# Reading a nanobody interface through its mutants

The target was a DinB-like domain-containing protein from unclassified Chloroflexota.

Target sequence: MNFDVYIQVKRTGRTHAHVPDFPGCNWLADTPEIAWDRAEMSISAHLSWLRKYSLLKLPEDVSVIPCLVQRHKSCAREGNLIGFFESEREPVSTEEIPNFLDLMKCARIDLLAQVHDLPEEILHWKPEPDSWSIEETLRHVAGAERWYLTRILEPATIPHFKPCKSVWKRLEMVRAVVLDCLSMLSKVERSVVVADESGELWSARKVFRRYVEHEREHTAHTQEILELYKSSR

Starting nanobody, numbered sequentially rather than by an antibody scheme: QVQLVEYGGGSVQAGGYLRLSCVASGSISRIKYTGWYRQAPGKERELVASIYDGGSTHYADSVKGRFTISRDNAKNTVYLQMNSLKPEDTAVYYCAALKLGGGPLTYWGQGTQVTVSS

In silico complex, binder last:
Amino acid sequence: MNFDVYIQVKRTGRTHAHVPDFPGCNWLADTPEIAWDRAEMSISAHLSWLRKYSLLKLPEDVSVIPCLVQRHKSCAREGNLIGFFESEREPVSTEEIPNFLDLMKCARIDLLAQVHDLPEEILHWKPEPDSWSIEETLRHVAGAERWYLTRILEPATIPHFKPCKSVWKRLEMVRAVVLDCLSMLSKVERSVVVADESGELWSARKVFRRYVEHEREHTAHTQEILELYKSSR
Amino acid sequence: QVQLVEYGGGSVQAGGYLRLSCVASGSISRIKYTGWYRQAPGKERELVASIYDGGSTHYADSVKGRFTISRDNAKNTVYLQMNSLKPEDTAVYYCAALKLGGGPLTYWGQGTQVTVSS
Repeated sequence: MNFDVYIQVKRTGRTHAHVPDFPGCNWLADTPEIAWDRAEMSISAHLSWLRKYSLLKLPEDVSVIPCLVQRHKSCAREGNLIGFFESEREPVSTEEIPNFLDLMKCARIDLLAQVHDLPEEILHWKPEPDSWSIEETLRHVAGAERWYLTRILEPATIPHFKPCKSVWKRLEMVRAVVLDCLSMLSKVERSVVVADESGELWSARKVFRRYVEHEREHTAHTQEILELYKSSR
Repeated sequence: QVQLVEYGGGSVQAGGYLRLSCVASGSISRIKYTGWYRQAPGKERELVASIYDGGSTHYADSVKGRFTISRDNAKNTVYLQMNSLKPEDTAVYYCAALKLGGGPLTYWGQGTQVTVSS
């Protein structure tokens, strides 16, 4: 099976590869050549993740054939191509929405499995005075979820979130509003491509991808904090 | 939003042949895989043959050399040519497709009966 790979290369050569048709399938490498060499392994790992959650029901012998579709040199502020893939111009269909929501829910299960039962000491611990604790990381996850909605929704149409001191209640309340808003996207909202104030392009397809990626990025971040805690004892 | 309809099922004597068609309609862009499956009474559904968007094919050992899967992109149709039919090939035959868009989306046809009499 062919997998369409999109590559963003920084001036340093550091490379971020994505398979946007499989939201959350991404990897980092020091060079575009290394990113390409890792493509089969990284895609296979993502297919295993999908099978773990019963999100993929293909025969197990599906071959992975990476296909380079798009390669960008990442220039700061080049406008409409910063972190946006040409495939993400395609409108999100109503049949795709439940699949995107399931990916977001499964990524949340991974995050909560990592952190939910941690003692308060570990939850508030910081590797460095200027770094985030696990709790602060979780507050950032909750805070970013509204921001992603505002990329494609008018802010006035998004329900207000009640203040709460519990990070667990905040994660739950914000996610419930986000899932409801995303399930109810209008045809226009599923179809538009908009530029933000920095010239960065957004579409519903990109917003869904960023929800999944952002959750998984911070799951890895909380794992790193936990490992640093363990090694500091 | 993908509909799959199977055609070409029926009754045939052992040693005969049939050609099944799977016609795809609706939002059919980005179909990456089409497979033929079969289910005999009291048995689990099994893969018979598959074709990928790159054109590679796969066959179950029980049908190798007798069945051929092919695709006509102009007609949005996947065929299963079944030669040298045996009573053991008697089943309901299903078409399945995998579409990509927001992750994997799987679609199934309603099935077509194939009956091979001895």

Every structure and binding outcome described here came from computation, and none was measured experimentally.

## 1. G54D+L105R

The G54D+L105R mutant was predicted to be a much stronger binder than the starting design. In the binder's CDR3, Leu105 had rested against the target's Glu95 and Asn99, a polar setting for a hydrocarbon side chain. Arg105 kept the contact with Asn99, added a hydrogen bond to it and formed a salt bridge with the target's Asp102. In CDR2, Asp54 only grazed the target's N-terminus, much as glycine had. Nearby, the target's Glu95 lost the binder's Lys99 and Tyr107 as partners but gained Ser27.

Arginine seemed the likelier source of the gain, although neither substitution was tested alone. This mutant became the reference, the design to beat.

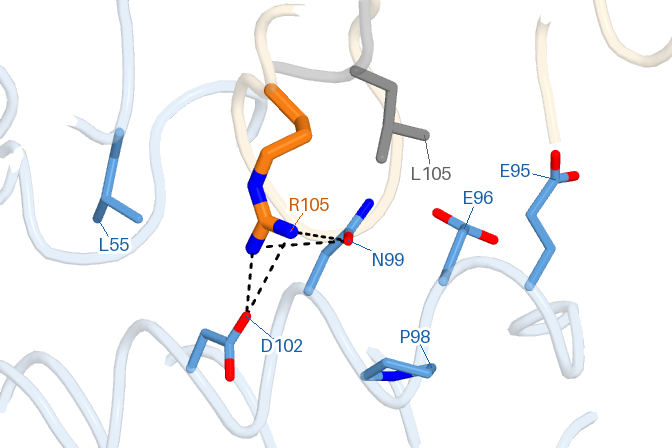
L105R, with the old side chain in gray, the new one in orange and target residues, including Glu95, Asn99 and Asp102, in blue. Here and below, any dashes link polar atoms that lie close in one sampled model; the text goes by what most predictions agree on, which may be fewer bonds.

## 2. K32M+Y33F

The predicted outcome of K32M+Y33F for engagement of the target was a large loss. In the reference's CDR1, Lys32 touched the target's Met1 and hydrogen-bonded to the backbone of Asn2, while Tyr33 lay against the target's Leu58 and Pro59. The mutant could not be placed reliably, so its contacts were unknown. Both substitutions removed a polar group, and methionine could not have reproduced lysine's hydrogen bond, but their effects could not be separated. Neither was kept.

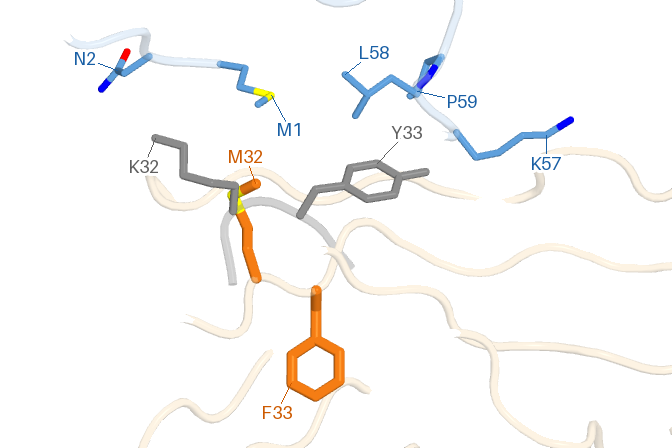
K32M+Y33F laid onto the earlier design's pose, near the target's Met1, Asn2, Leu58 and Pro59.

## 3. Y52D

Once Y52D was in the sequence, predicted affinity was higher. Tyr52 in CDR2 had touched the target's Met1 and Val62. Asp52 gave up Val62, kept Met1 and gained a hydrogen bond to the backbone of Asn2. A carboxylate accepts hydrogen bonds well, which probably suited this exposed stretch of main chain. The binder's Tyr33 also traded the target's Pro59 for Met1, and its Arg30 gained a salt bridge with the target's Glu96 while approaching the like-charged Arg205. Y52D joined the reference.

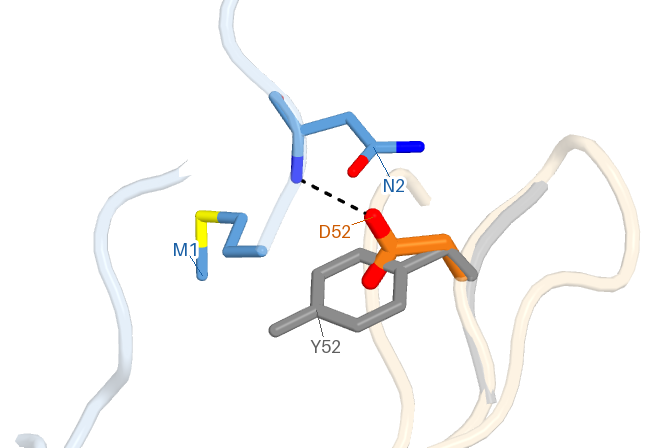
Y52D beside the target's Met1 and Asn2, with the old binder laid onto the new pose.

## 4. L100V+P104W

Once L100V+P104W was made, the modelled interaction was severely undermined. Both positions lay in CDR3. Val100 touched the target's Asp21 and Phe22, just as leucine had. Pro104 had sat against the target's Phe22 and Leu50, and Trp104 reached further, to Pro23, Leu56 and Leu103. However, the binder shifted, and its Arg30 lost the salt bridge with the target's Glu96. The bulky indole was the natural suspect, but this pair alone could not establish that. The reference stayed as it was.

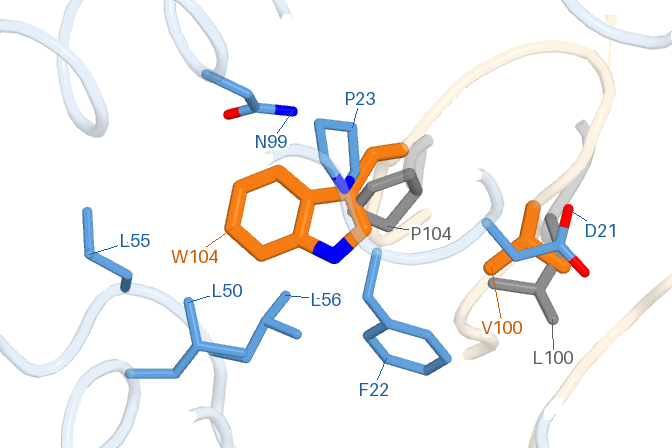
L100V+P104W near the target's Asp21, Phe22, Leu50 and Leu56, with the old binder laid onto the new pose.

## 5. I28T+L100V

With I28T+L100V, predicted affinity stayed about where it was. Position 28 in CDR1 made no lasting target contact as either isoleucine or threonine, and Val100 again preserved leucine's contacts. The CDR3 backbone exchanged hydrogen bonds to the target's Glu96 and Asn99 for others to Asp21 and Arg205. A smaller aliphatic residue thus appeared adequate at 100, which deepened the suspicion of Trp104. Neither substitution was carried forward.

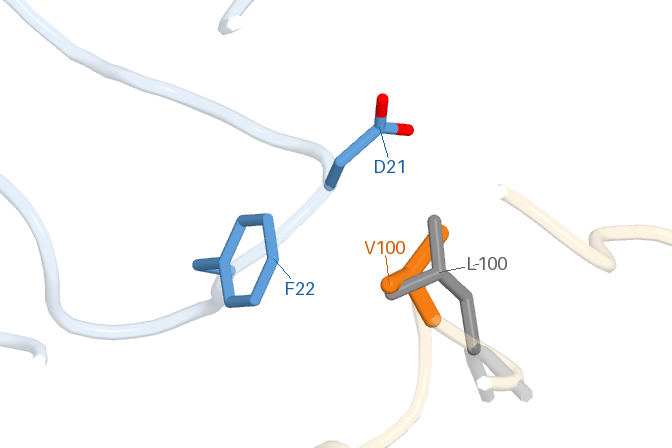
L100V beside the target's Asp21 and Phe22.

## 6. P104W

The P104W mutant was predicted to be a far weaker binder than the reference. Tryptophan again spread beyond proline's partners, the target's Phe22 and Leu50, and even gained backbone hydrogen bonds to Asp21 and Asn99. Again the pose moved, separating the binder's Arg30 from the target's Glu96 and the binder's Tyr37 from the target's Pro59.

This substitution was therefore sufficient for the loss. Proline is compact and restrains its backbone, so replacing it may have both crowded the site and loosened the loop. More contact at one residue did not mean a better interface, and Pro104 was retained.

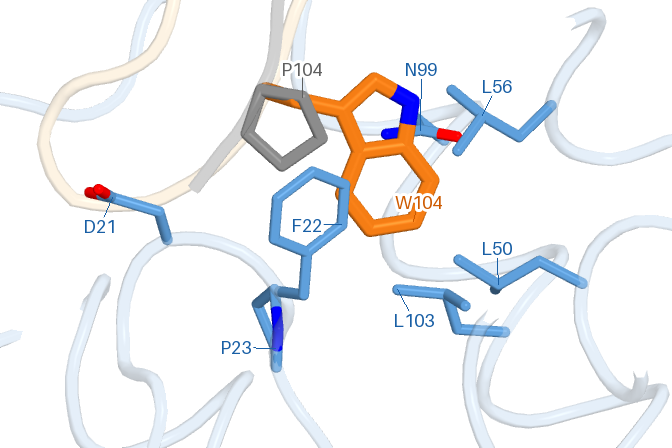
P104W among the target's Phe22, Pro23, Leu50, Leu56 and Leu103, with the old binder laid onto the new pose.

## 7. Y33E

The computed outcome of Y33E for target engagement was a heavy loss. The binder's Tyr33 had lain against the target's Met1 and Leu58, and with glutamate no dependable binding arrangement emerged. Putting a charge in place of an aromatic ring probably left these nonpolar side chains without a suitable partner. Since the earlier Phe33 mutant had also fared poorly, albeit alongside K32M, a ring alone could not be assumed to suffice. Tyr33 stayed.

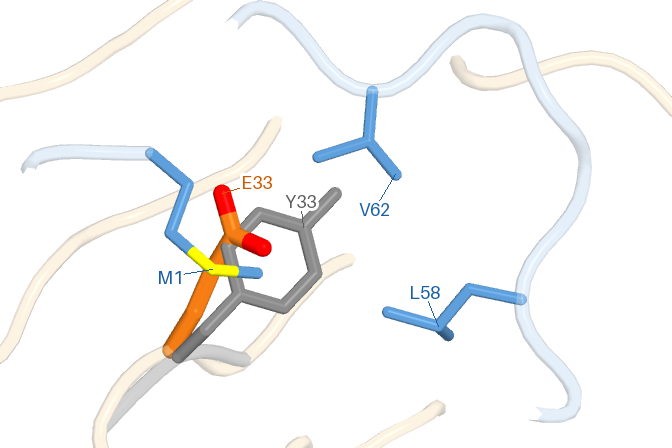
Y33E laid onto the earlier design's pose, near the target's Met1, Leu58 and Val62.

## 8. S56F

Once S56F was in the sequence, expected affinity was essentially unchanged. Ser56 in CDR2 had only brushed the target's Asn2, whereas Phe56 settled against the target's Ile65. The binder's Leu47 also gained contact with the target's Asp61. The new hydrophobic pairing was chemically reasonable, but perhaps too peripheral to matter. The reference kept serine.

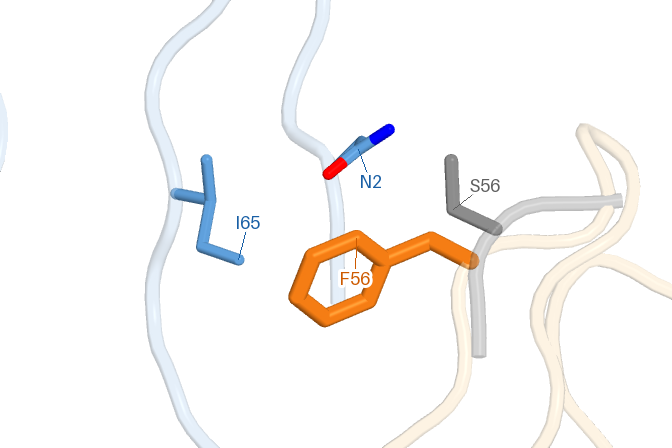
S56F near the target's Asn2 and Ile65.

## 9. R30K

Once R30K was made, the modelled interaction remained much as in the reference. Like arginine, Lys30 in CDR1 formed salt bridges with the target's Glu90 and Glu96 while lying near the target's Arg205. Either positive side chain apparently served, with no special need for a guanidinium group. Arg30 was left in place.

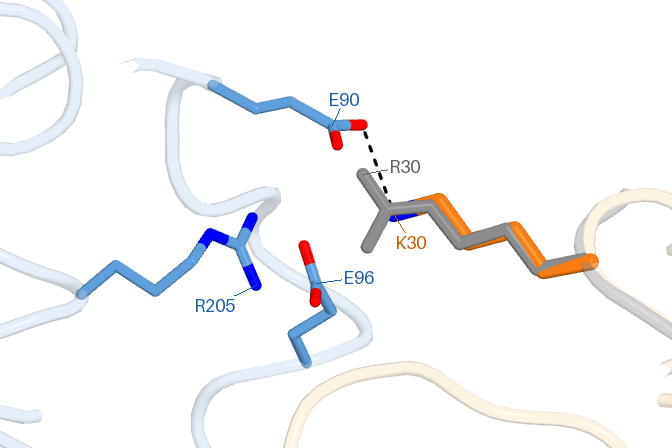
R30K near the target's Glu90, Glu96 and Arg205.

## 10. R30E+L100N

With R30E+L100N, predicted affinity fell sharply. The mutant had no trustworthy placement, so any explanation rested on the reference's contacts. The binder's Glu30 would have faced the target's Glu90 and Glu96 with a like charge, and its Asn100 would have offered a polar amide to the target's Phe22. Either change, or both, could have been responsible, and both were discarded.

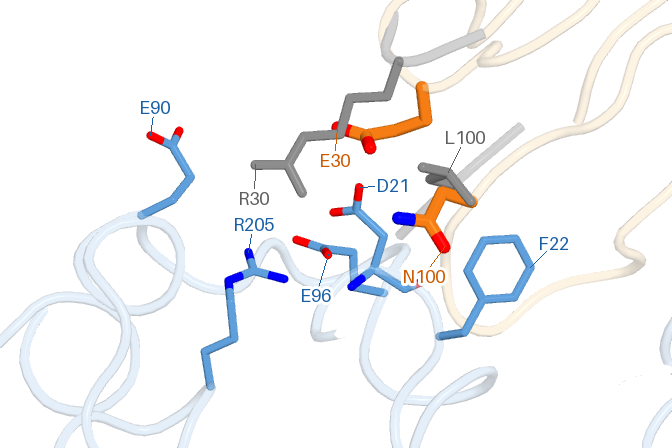
R30E+L100N laid onto the earlier design's pose, near the target's Asp21, Phe22, Glu90, Glu96 and Arg205.

## 11. G103R+T106N

The G103R+T106N mutant was computed to bind much more weakly than the reference. In CDR3, Gly103 had skimmed the target's Asp21, Pro23, Asn99 and Leu103. Thr106 had touched the target's Lys57 and Leu58 and hydrogen-bonded to the Lys57 backbone. Neither replacement held a consistent contact, the pose moved, and the binder's Gly102 lost its backbone hydrogen bond to the target's Glu96. Arginine may have lacked room, and asparagine may have lacked threonine's fit. Neither was adopted.

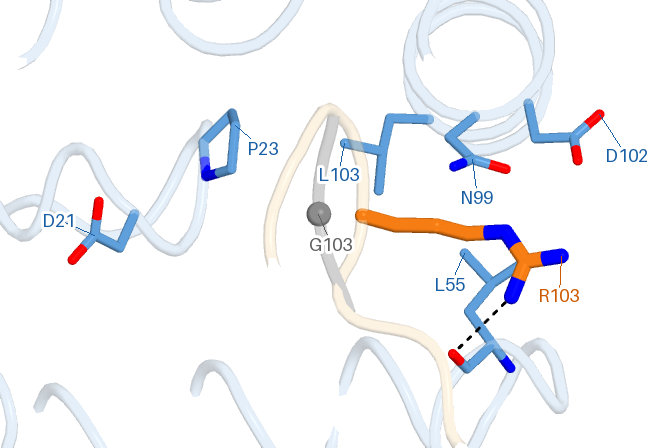
G103R near the target's Asp21, Pro23, Asn99 and Leu103.

## 12. D52L+T106Y

For D52L+T106Y, the predicted outcome was a large loss of engagement. The binder's Leu52 still touched the target's Met1 but lost aspartate's hydrogen bond to Asn2. Its Tyr106 lay against the target's Leu56 and Lys57 and hydrogen-bonded to the backbone of Lys57 and Leu58. The binder shifted, however, pulling its Tyr33 off Met1 and its Arg30 off the target's Glu96. The missing acceptor at 52 and the added bulk at 106 were both plausible causes. The reference was unchanged.

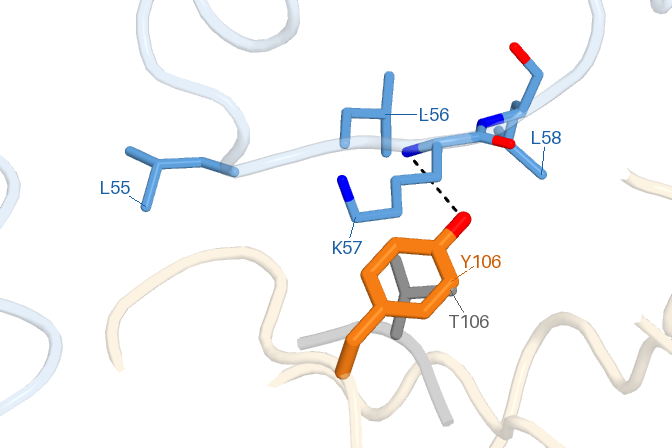
T106Y beside the target's Leu55, Leu56, Lys57 and Leu58.

## 13. D52E+D54S

Once D52E+D54S was in the sequence, predicted affinity rose. The binder's Glu52 kept aspartate's contact with the target's Met1 and its hydrogen bond to the Asn2 backbone, and it now also nestled against Asn2. The binder's Asp54 had hydrogen-bonded to Asn2 in the reference, whereas Ser54 only grazed it. The longer acid may have fitted better, or removing a neighboring negative charge may have helped, but the contacts did not settle which. The double mutant became the reference.

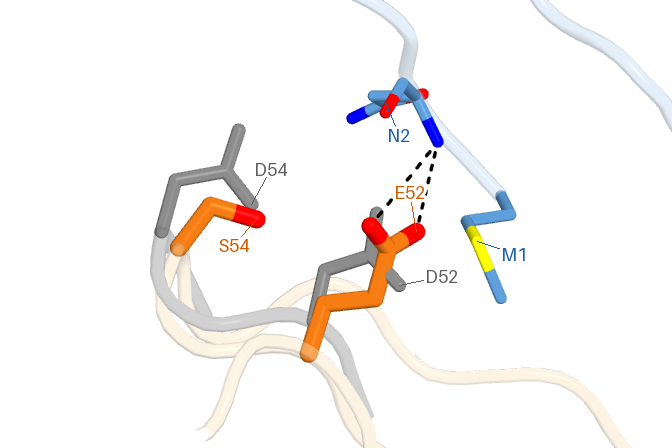
D52E+D54S beside the target's Met1 and Asn2.

## 14. S54D+P104W

Once S54D+P104W was made, the predicted interaction was badly undermined. The binder's Ser54 had been only lightly engaged with the target's Asn2, while its Pro104 had rested on the target's Phe22 and Leu50. The mutant yielded no reliable complex. Tryptophan's earlier behavior made it the likely cause, although a cost from placing Asp54 near Glu52 could not be excluded. Both substitutions were dropped.

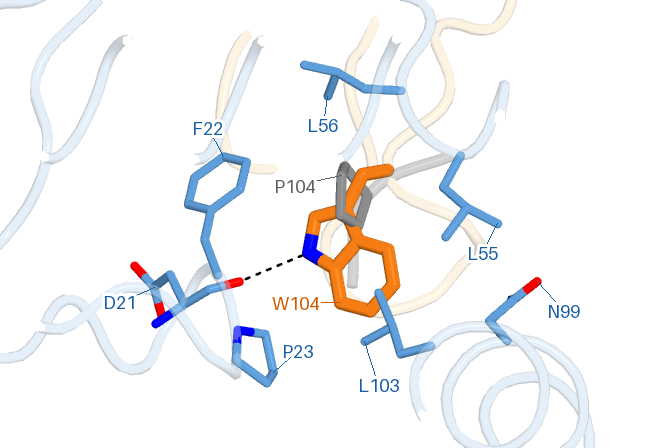
P104W near the target's Phe22, Pro23, Leu56 and Leu103.

## 15. E52Y+P104W

With E52Y+P104W, expected affinity decreased steeply. The binder's Tyr52 touched the target's Met1, Leu58 and Val62 but lacked glutamate's hydrogen bond to Asn2. Trp104 once more covered a wider hydrophobic surface than proline, and the pose shifted. The binder's Tyr33 left the target's Met1, and its Tyr37 left the target's Leu58. Both substitutions repeated choices disfavored earlier, though their shares of this loss were unknown. The reference stood.

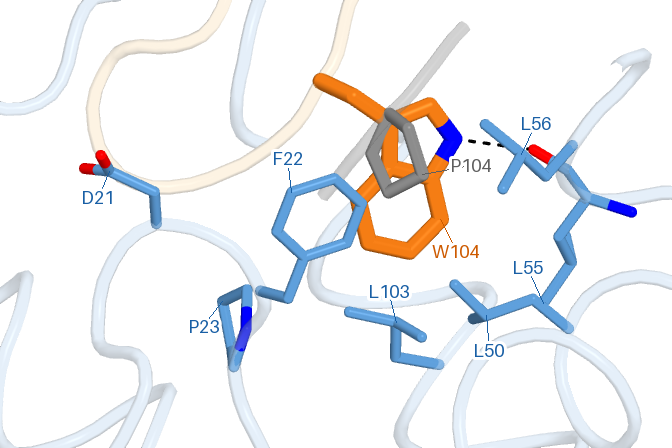
P104W among the target's Phe22, Leu50, Leu55, Leu56 and Leu103.

## What the predictions favored

The best design came from mutant 13 and differed from the start by Y52E+G54S+L105R. It had a confidently modelled interface and was predicted to bind far better than the starting nanobody.

Final sequence: QVQLVEYGGGSVQAGGYLRLSCVASGSISRIKYTGWYRQAPGKERELVASIEDSGSTHYADSVKGRFTISRDNAKNTVYLQMNSLKPEDTAVYYCAALKLGGGPRTYWGQGTQVTVSS

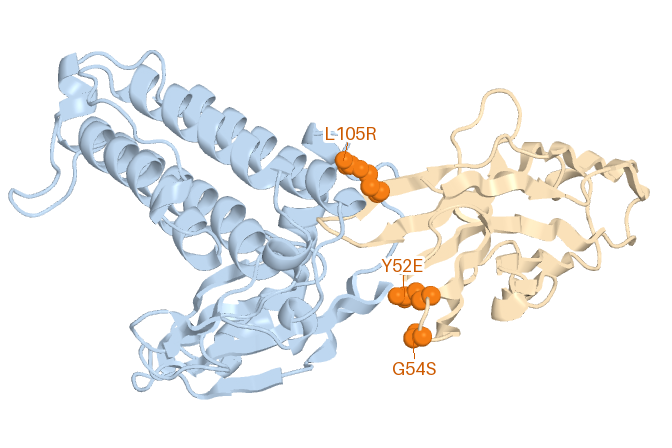
The whole final complex, with the target in pale blue, the binder in pale orange and side chains that differ from the start as orange spheres.

At the target's N-terminus, the predictions favored an acidic binder residue at 52 to hydrogen-bond with the Asn2 backbone, alongside the binder's Lys32 and Tyr33. On the helix bearing the target's Asn99 and Asp102, the favored design offered Arg105, although its benefit was seen only together with G54D. Arginine or lysine at binder position 30 suited the nearby target acids, with Asp21 the partner in the final model.

Around the target's Phe22 and Leu50, the preference was for compact nonpolar binder residues: proline at 104 and leucine or valine at 100. The binder's glycines at 101 to 103 brought the loop backbone close to the target, while its Thr106 and framework Tyr37 and Trp108 held the target's loop from Lys57 to Pro59. Binder positions 28 and 56 appeared tolerant of the changes tried.

The clearest things to avoid were tryptophan at binder position 104 and glutamate at 33. On the weaker evidence of paired substitutions, the predictions also discouraged K32M+Y33F, reversing the charge at 30, making 100 polar, putting leucine at 52, enlarging 103 and replacing Thr106. Overall, they favored well-matched polar partners that preserved the pose over bulky side chains that touched more of the target but displaced the binder.